# Substitutions in a nanobody against a cyanobacterial nucleotidyltransferase domain

The starting design is a 125-residue nanobody (VHH), modelled against a polymerase beta nucleotidyltransferase domain-containing protein from Cyanophyceae. Nothing here is measured in a lab: structures and outcomes alike are computed predictions.

Target sequence: MAFSTHLLDARLARERKQNEQTRQQLLQETLDWLTANAQRYGISSGYLFGSVIEPNRFTQRSDVDLAVETHKTGNICGLMGALSAHLCRDVDCVPLDQCHFAAKIRDIGLIWTAKD

Starting nanobody: EVQLLESGGGEVQPGGSLRLSCAASGFTFSRALMSWYRQAPGKQREWVSTILSTGRTDYAESVKGRFTISRDNAKNTLYLQMSSLRAEDTAVYYCAKALNDGGAVFLNDPEGFYWGQGTLVTVKP

Computed backbone of the complex, before any changes:
Amino acid sequence: MAFSTHLLDARLARERKQNEQTRQQLLQETLDWLTANAQRYGISSGYLFGSVIEPNRFTQRSDVDLAVETHKTGNICGLMGALSAHLCRDVDCVPLDQCHFAAKIRDIGLIWTAKD
Amino acid sequence: EVQLLESGGGEVQPGGSLRLSCAASGFTFSRALMSWYRQAPGKQREWVSTILSTGRTDYAESVKGRFTISRDNAKNTLYLQMSSLRAEDTAVYYCAKALNDGGAVFLNDPEGFYWGQGTLVTVKP
């Protein structure tokens, strides 16, 4: 059974590498989309957080976690739905001013800004 | 070449005010994410405030309501208006420009910024 353990280790290593490549691709796609499109929803800036910004922590089951700086007129649900459709992946989007972890998100998150 | 030159530091009494300036050159200032950081003796550099190219501002909790970050894009200058100063505000203050114009950055990653030389603020006991 020793050779079975070696094959399992090799499979797990390939899976981790694939997951990390997916993370990097999704991160860039998310930033590109937000930069180009977030203004259409009344949202001009925010943070990415969670496993999508953490090397080697993103898996096939991971969501894209997003906090947005919004005013009363920002369409968070519209942005979340459109981005989720674009990425073909679940997006969790929270308003930063209603988040009990906002200070932590500002500390460790990846800040982004939409184009004018 | 990105250049950031801070000025306006000095000694001040508790409860006093100072205005820091950062003269910037070598990049399109109006498109840059700009920040202030500070480093007290024996401590790590900590984030103070950020102003985005959109004009949106954010502050560390310890300075919120007392400090105001602003920018003058015509003069390529970043400001930090400090009021109600306390002894714990004593530090070297650094002007910082995010590496990527309009790009994403981690506020807690010093490798994501260009740094000025700093200006010392001393709040007397």

Numbering is sequential along each chain, with no antibody scheme. The binder's CDR3 loop meets a target strand, where binder V105 forms a backbone-to-backbone hydrogen bond with target I111. On either side, binder A104 rests against target L31 and L110, and binder F106 against target I53, G109 and L110. Binder N108 hydrogen-bonds to the backbone of target D107.

The binder's L33 (CDR1) and L52 (CDR2) both touch target I111, while its R56 and D58 form salt bridges with target E69 and R106, respectively. Each new design is made from the running best and compared with it.

## L to T at position 52

Q: If I introduce L to T at position 52, does predicted binding go down?

A: Yes, it drops. Threonine is shorter and more polar than the CDR2 leucine that touches target I111. Losing that contact may be the cost in this background, but the new pose is too uncertain to tell.

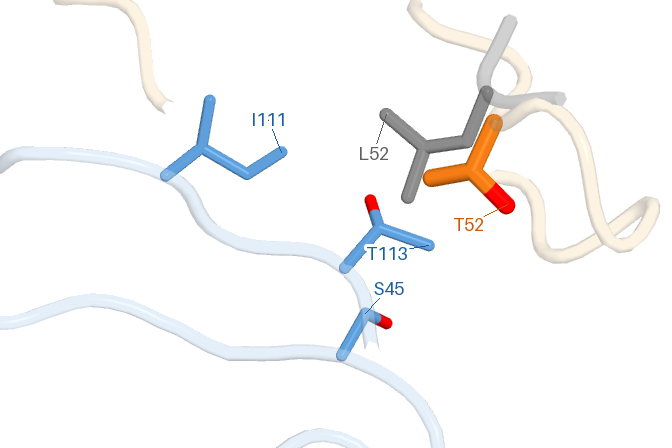
L to T at position 52 near target S45, I111 and T113, with the old side chain gray, the new one orange and target residues blue. Throughout, dashed lines are the polar contacts of just the one model drawn; the text goes by what most predictions agree on, which may be fewer bonds.

## L to N at position 52

Q: Which direction does computed binding move with L to N at position 52?

A: Downward. Asparagine is close to leucine in size, but its amide needs hydrogen-bonding partners that the side chain of target I111 cannot offer. No reliable pose confirms this reading.

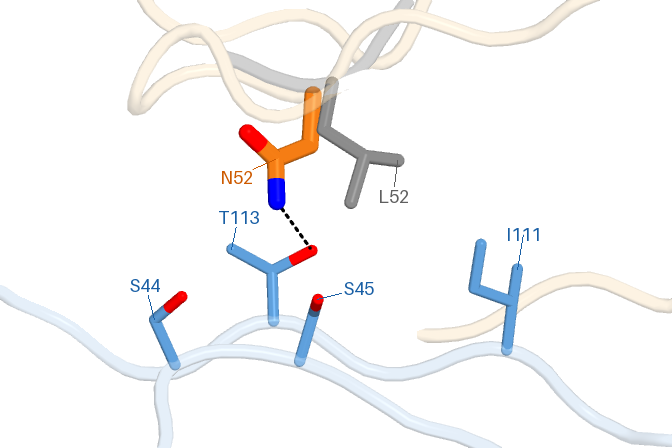
L to N at position 52, with target S44, S45, I111 and T113.

## T to S at position 54, F to G at position 106

Q: With T to S at position 54 and F to G at position 106, is the design likely to gain or lose affinity?

A: It is predicted to lose affinity, and its placement is uncertain. Binder T54, in CDR2, only grazes target T113 and A114, whereas glycine deletes the whole ring lying against target I53, G109 and L110. The ring is the likelier cause, though this pair cannot separate them.

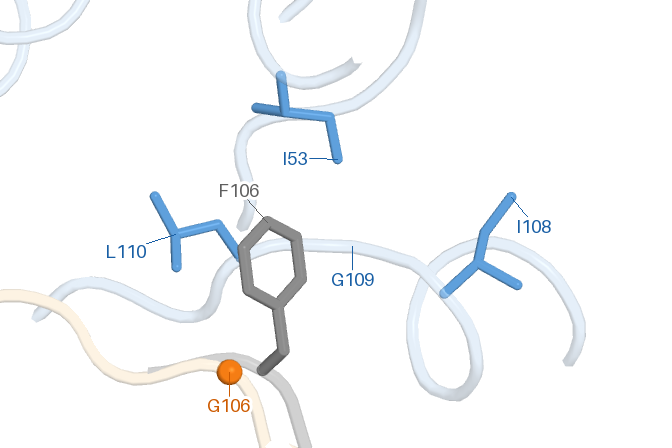
F to G at position 106, with target I53, I108, G109 and L110.

## L to G at position 107

Q: Is modelled binding diminished by L to G at position 107?

A: Yes, diminished. Binder L107 only brushes target Y47 and R106, and no dependable pose emerges, so contacts explain little. Glycine may make CDR3 too flexible.

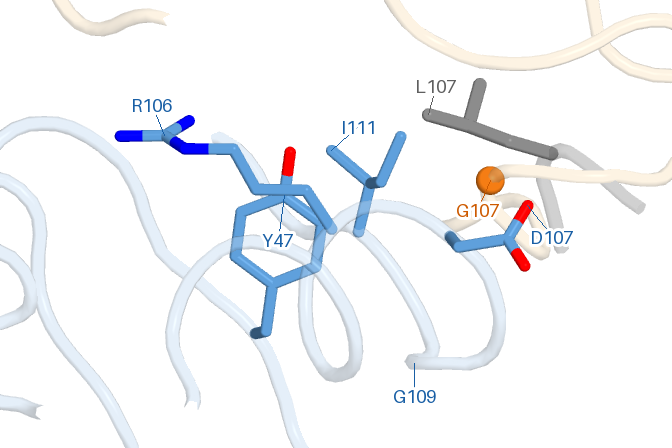
L to G at position 107, with target Y47, R106 and I111.

## F to N at position 106

Q: Does the design with F to N at position 106 hold the target more tightly?

A: Seemingly not; its predicted grip loosens. The pose is unresolved, but this substitution isolates position 106. A small polar amide is probably a poor replacement for a ring against nonpolar target I53 and L110.

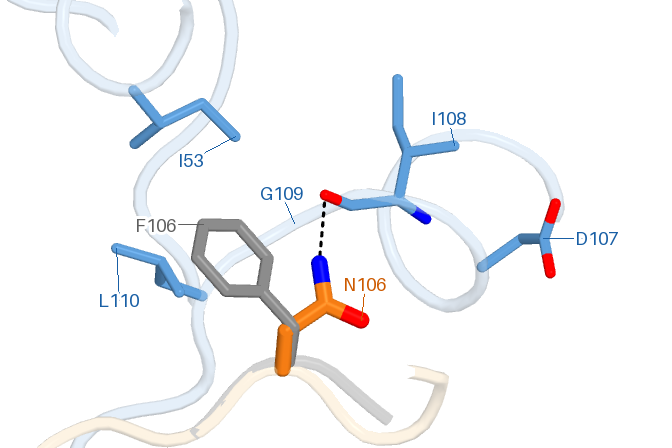
F to N at position 106, with target I53, G109 and L110.

## G to A at position 102, V to Y at position 105

Q: Do G to A at position 102 and V to Y at position 105 sacrifice binding strength?

A: Yes, much of the predicted strength goes, leaving no trustworthy pose. Binder G102 scarcely reaches target T113, while binder V105 pairs with the backbone of target I111. Valine favors strand geometry, so tyrosine might disturb the pairing, but the alanine could also contribute.

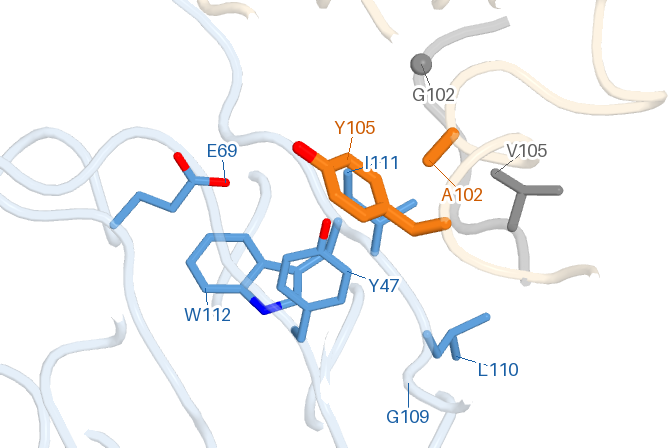
V to Y at position 105 and G to A at position 102, overlaid on the earlier pose near target Y47, L110, I111 and W112.

## L to W at position 52

Q: If I introduce L to W at position 52, does predicted binding go down?

A: Yes, it drops. Tryptophan is hydrophobic but far bulkier than leucine, and may not fit beside target I111. The binder cannot be placed with confidence.

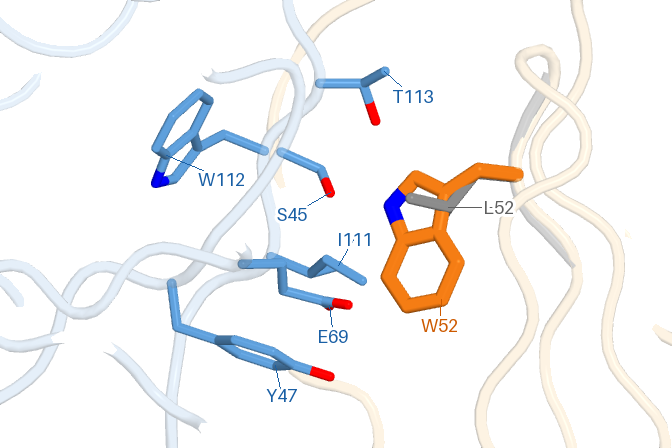
L to W at position 52, overlaid on the earlier pose near target S45, Y47, I111 and T113.

## N to V at position 108

Q: Which direction does computed binding move with N to V at position 108?

A: Downward, with no settled pose. Valine's side chain cannot hydrogen-bond, so the link from CDR3 to the backbone of target D107 is presumably lost. The starting design is still the running best.

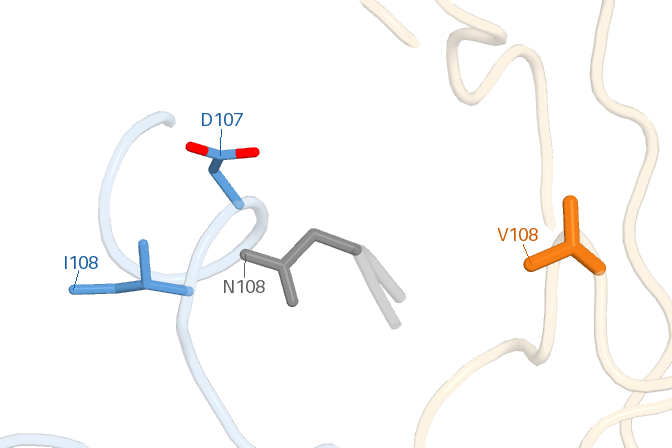
N to V at position 108, overlaid on the earlier pose near target D107 and I108.

## R to F at position 56

Q: Is R to F at position 56 likely to gain or lose affinity?

A: A gain is predicted, and this becomes the running best. The CDR2 salt bridge to target E69 disappears, but phenylalanine still lies against that residue. Elsewhere, binder W47, A104 and L107 gain packing against target R106, W112 and Y47, respectively. The ring may let the whole binder settle more snugly, outweighing the lost charge pair.

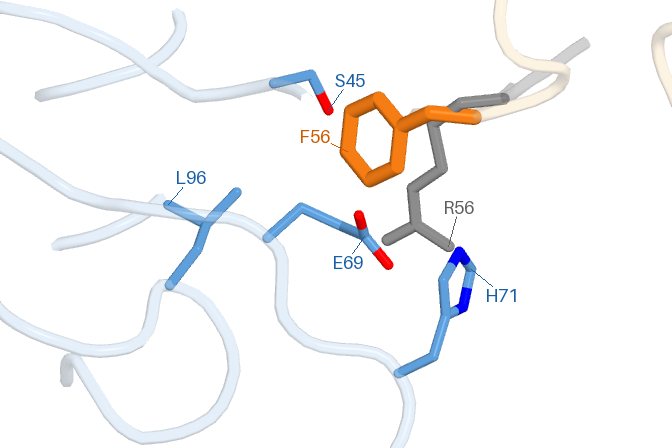
R to F at position 56, with target S45, E69, H71 and L96.

## V to E at position 105

Q: Is modelled binding diminished by V to E at position 105?

A: Yes, greatly, and the pose becomes unreliable. Glutamate could in principle keep the backbone bond to target I111. However, it favors strands less than valine does and brings a charge near nonpolar residues, either of which might upset the pairing.

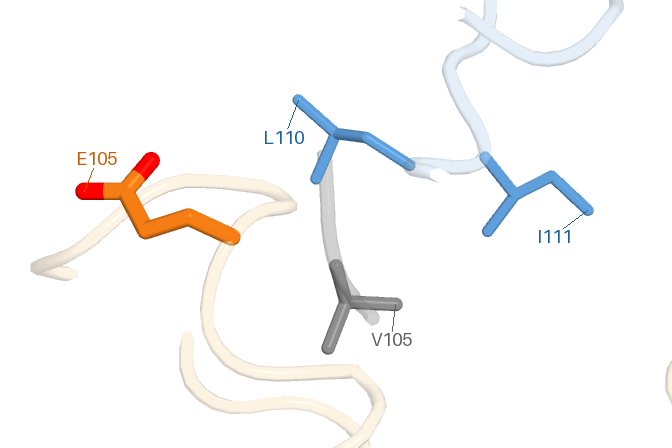
V to E at position 105, overlaid on the earlier pose near target L110 and I111.

## T to S at position 54, G to Y at position 102

Q: With T to S at position 54 and G to Y at position 102, does the binder hold on more tightly?

A: Seemingly yes, by prediction, and both join F56 in the running best. Binder Y102 rests on target K115, where glycine only skimmed target T113. Binder T54 had come to lie against target T113, and serine only lightly touches it and target S44. The ring's new contact is a plausible source of the gain, but neither substitution is tested alone.

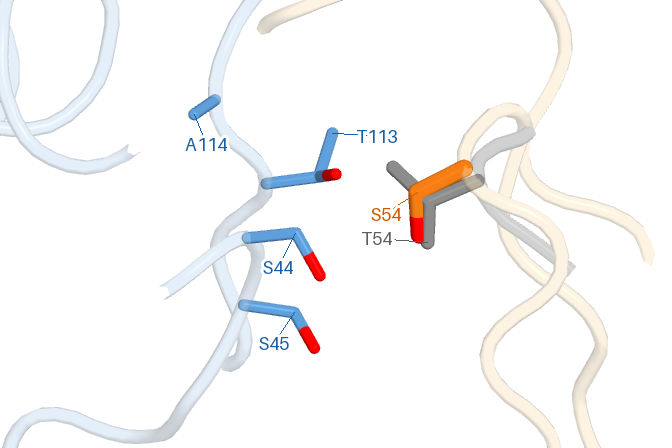
T to S at position 54, with target S44, S45, T113 and A114.

## F to R at position 106

Q: Does F to R at position 106 sacrifice binding strength?

A: Yes, computed strength falls steeply. Arginine still touches target I53 and hydrogen-bonds to the backbones of target I53 and I108, but loses the ring's packing against target I108, G109 and L110. The new bonds apparently cannot replace that broad nonpolar fit.

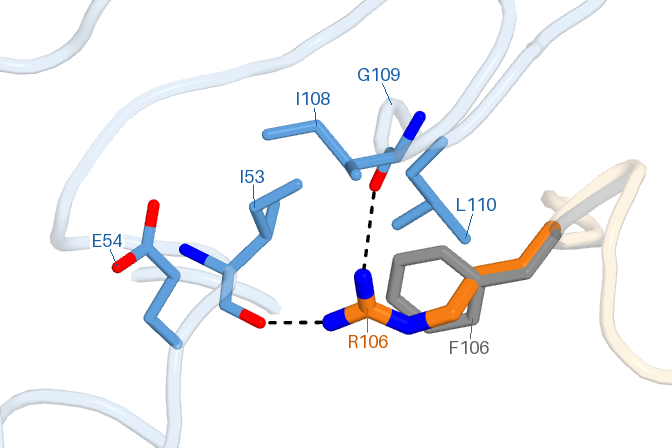
F to R at position 106, with target I53, I108, G109 and L110.

## F to L at position 56, Y to W at position 102

Q: If I introduce F to L at position 56 and Y to W at position 102, does predicted binding go down?

A: Yes, sharply, and no clear pose remains. Leucine removes the flat ring against target S45 and E69, while tryptophan enlarges the one against target K115. Either change of shape could be responsible.

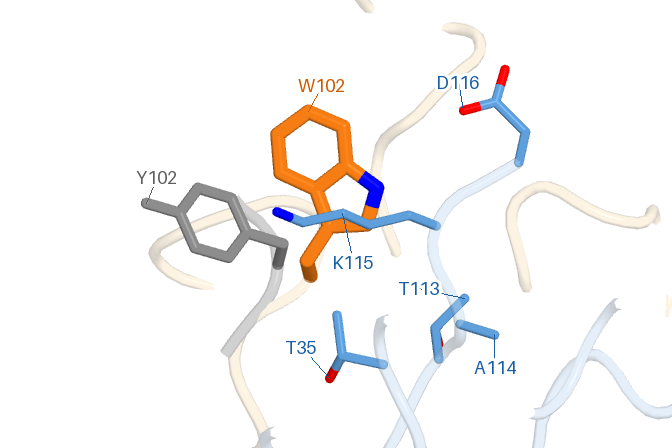
Y to W at position 102, with target T35, T113 and K115.

## L to T at position 52, alongside S54, F56 and Y102

Q: Which direction does computed binding move with L to T at position 52 in this background?

A: Upward by a large margin, giving a new running best. Threonine trades leucine's contact with target I111 for a hydrogen bond to target S45 and packing against target T113. Binder S54 gains hydrogen bonds to target S44 and S45, and binder L33 regains contact with target I111.

The same substitution set the starting design back. The intervening changes may position CDR2 so that its hydroxyls can reach the target's serines.

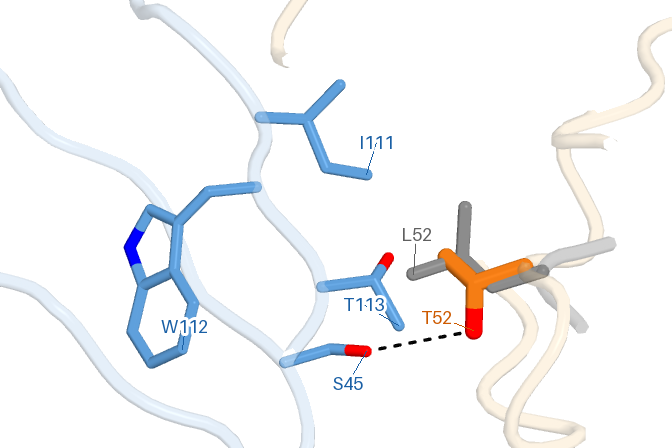
L to T at position 52, with target S45, I111, W112 and T113.

## N to F at position 108

Q: Is N to F at position 108 likely to gain or lose affinity?

A: A large loss is predicted. The hydrogen bond to target D107 goes, and the binder adopts a different pose with the ring against target Q98, C99 and H100. Together with the valine result, this suggests that asparagine helps hold CDR3 in place.

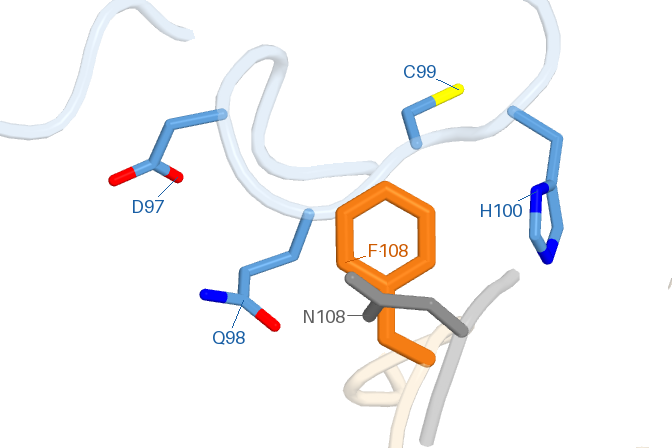
N to F at position 108, with the old binder overlaid on the new pose near target Q98, C99 and H100.

## What this target wants from a binder

The overall best carries T52, S54, F56 and Y102. It has a confidently modelled interface and is predicted to bind far better than the start.

Final nanobody: EVQLLESGGGEVQPGGSLRLSCAASGFTFSRALMSWYRQAPGKQREWVSTITSSGFTDYAESVKGRFTISRDNAKNTLYLQMSSLRAEDTAVYYCAKALNDYGAVFLNDPEGFYWGQGTLVTVKP

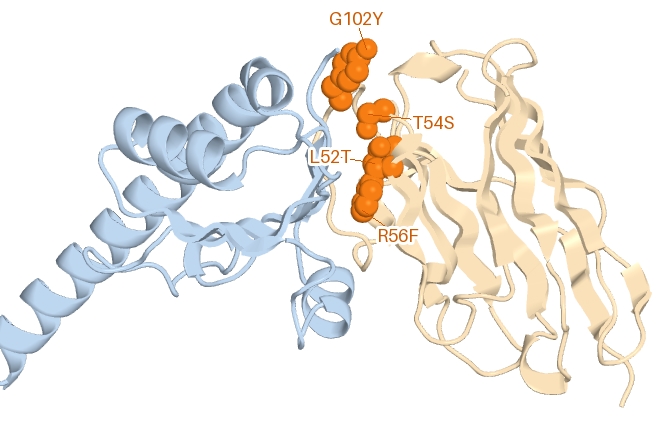
The final complex, with the target pale blue, the binder pale orange and side chains that differ from the start as orange spheres.

In CDR3, the predictions favor strand-friendly V105 paired with target I111, flanked by nonpolar A104 against target L31, L110 and W112 and aromatic F106 against target I53, G109 and L110. They also favor keeping L107 against target Y47 and I111, and polar N108 at the backbone of target D107. Binder Y102, which arrives together with S54, adds a ring against target K115.

In CDR2, they favor phenylalanine at 56 beside target E69 and, with F56 and Y102 present, small hydroxyl side chains at 52 and 54 facing target S44 and S45. Binder W47, D58 and E61 surround target R106 with a ring and two negative charges, though none is varied here.

The predictions argue against glutamate at binder position 105, asparagine or arginine at 106, glycine at 107, and valine or phenylalanine at 108. Position 52 depends on context: asparagine, tryptophan and threonine all fare worse at the start, yet threonine is strongly favored once the surrounding interface has changed.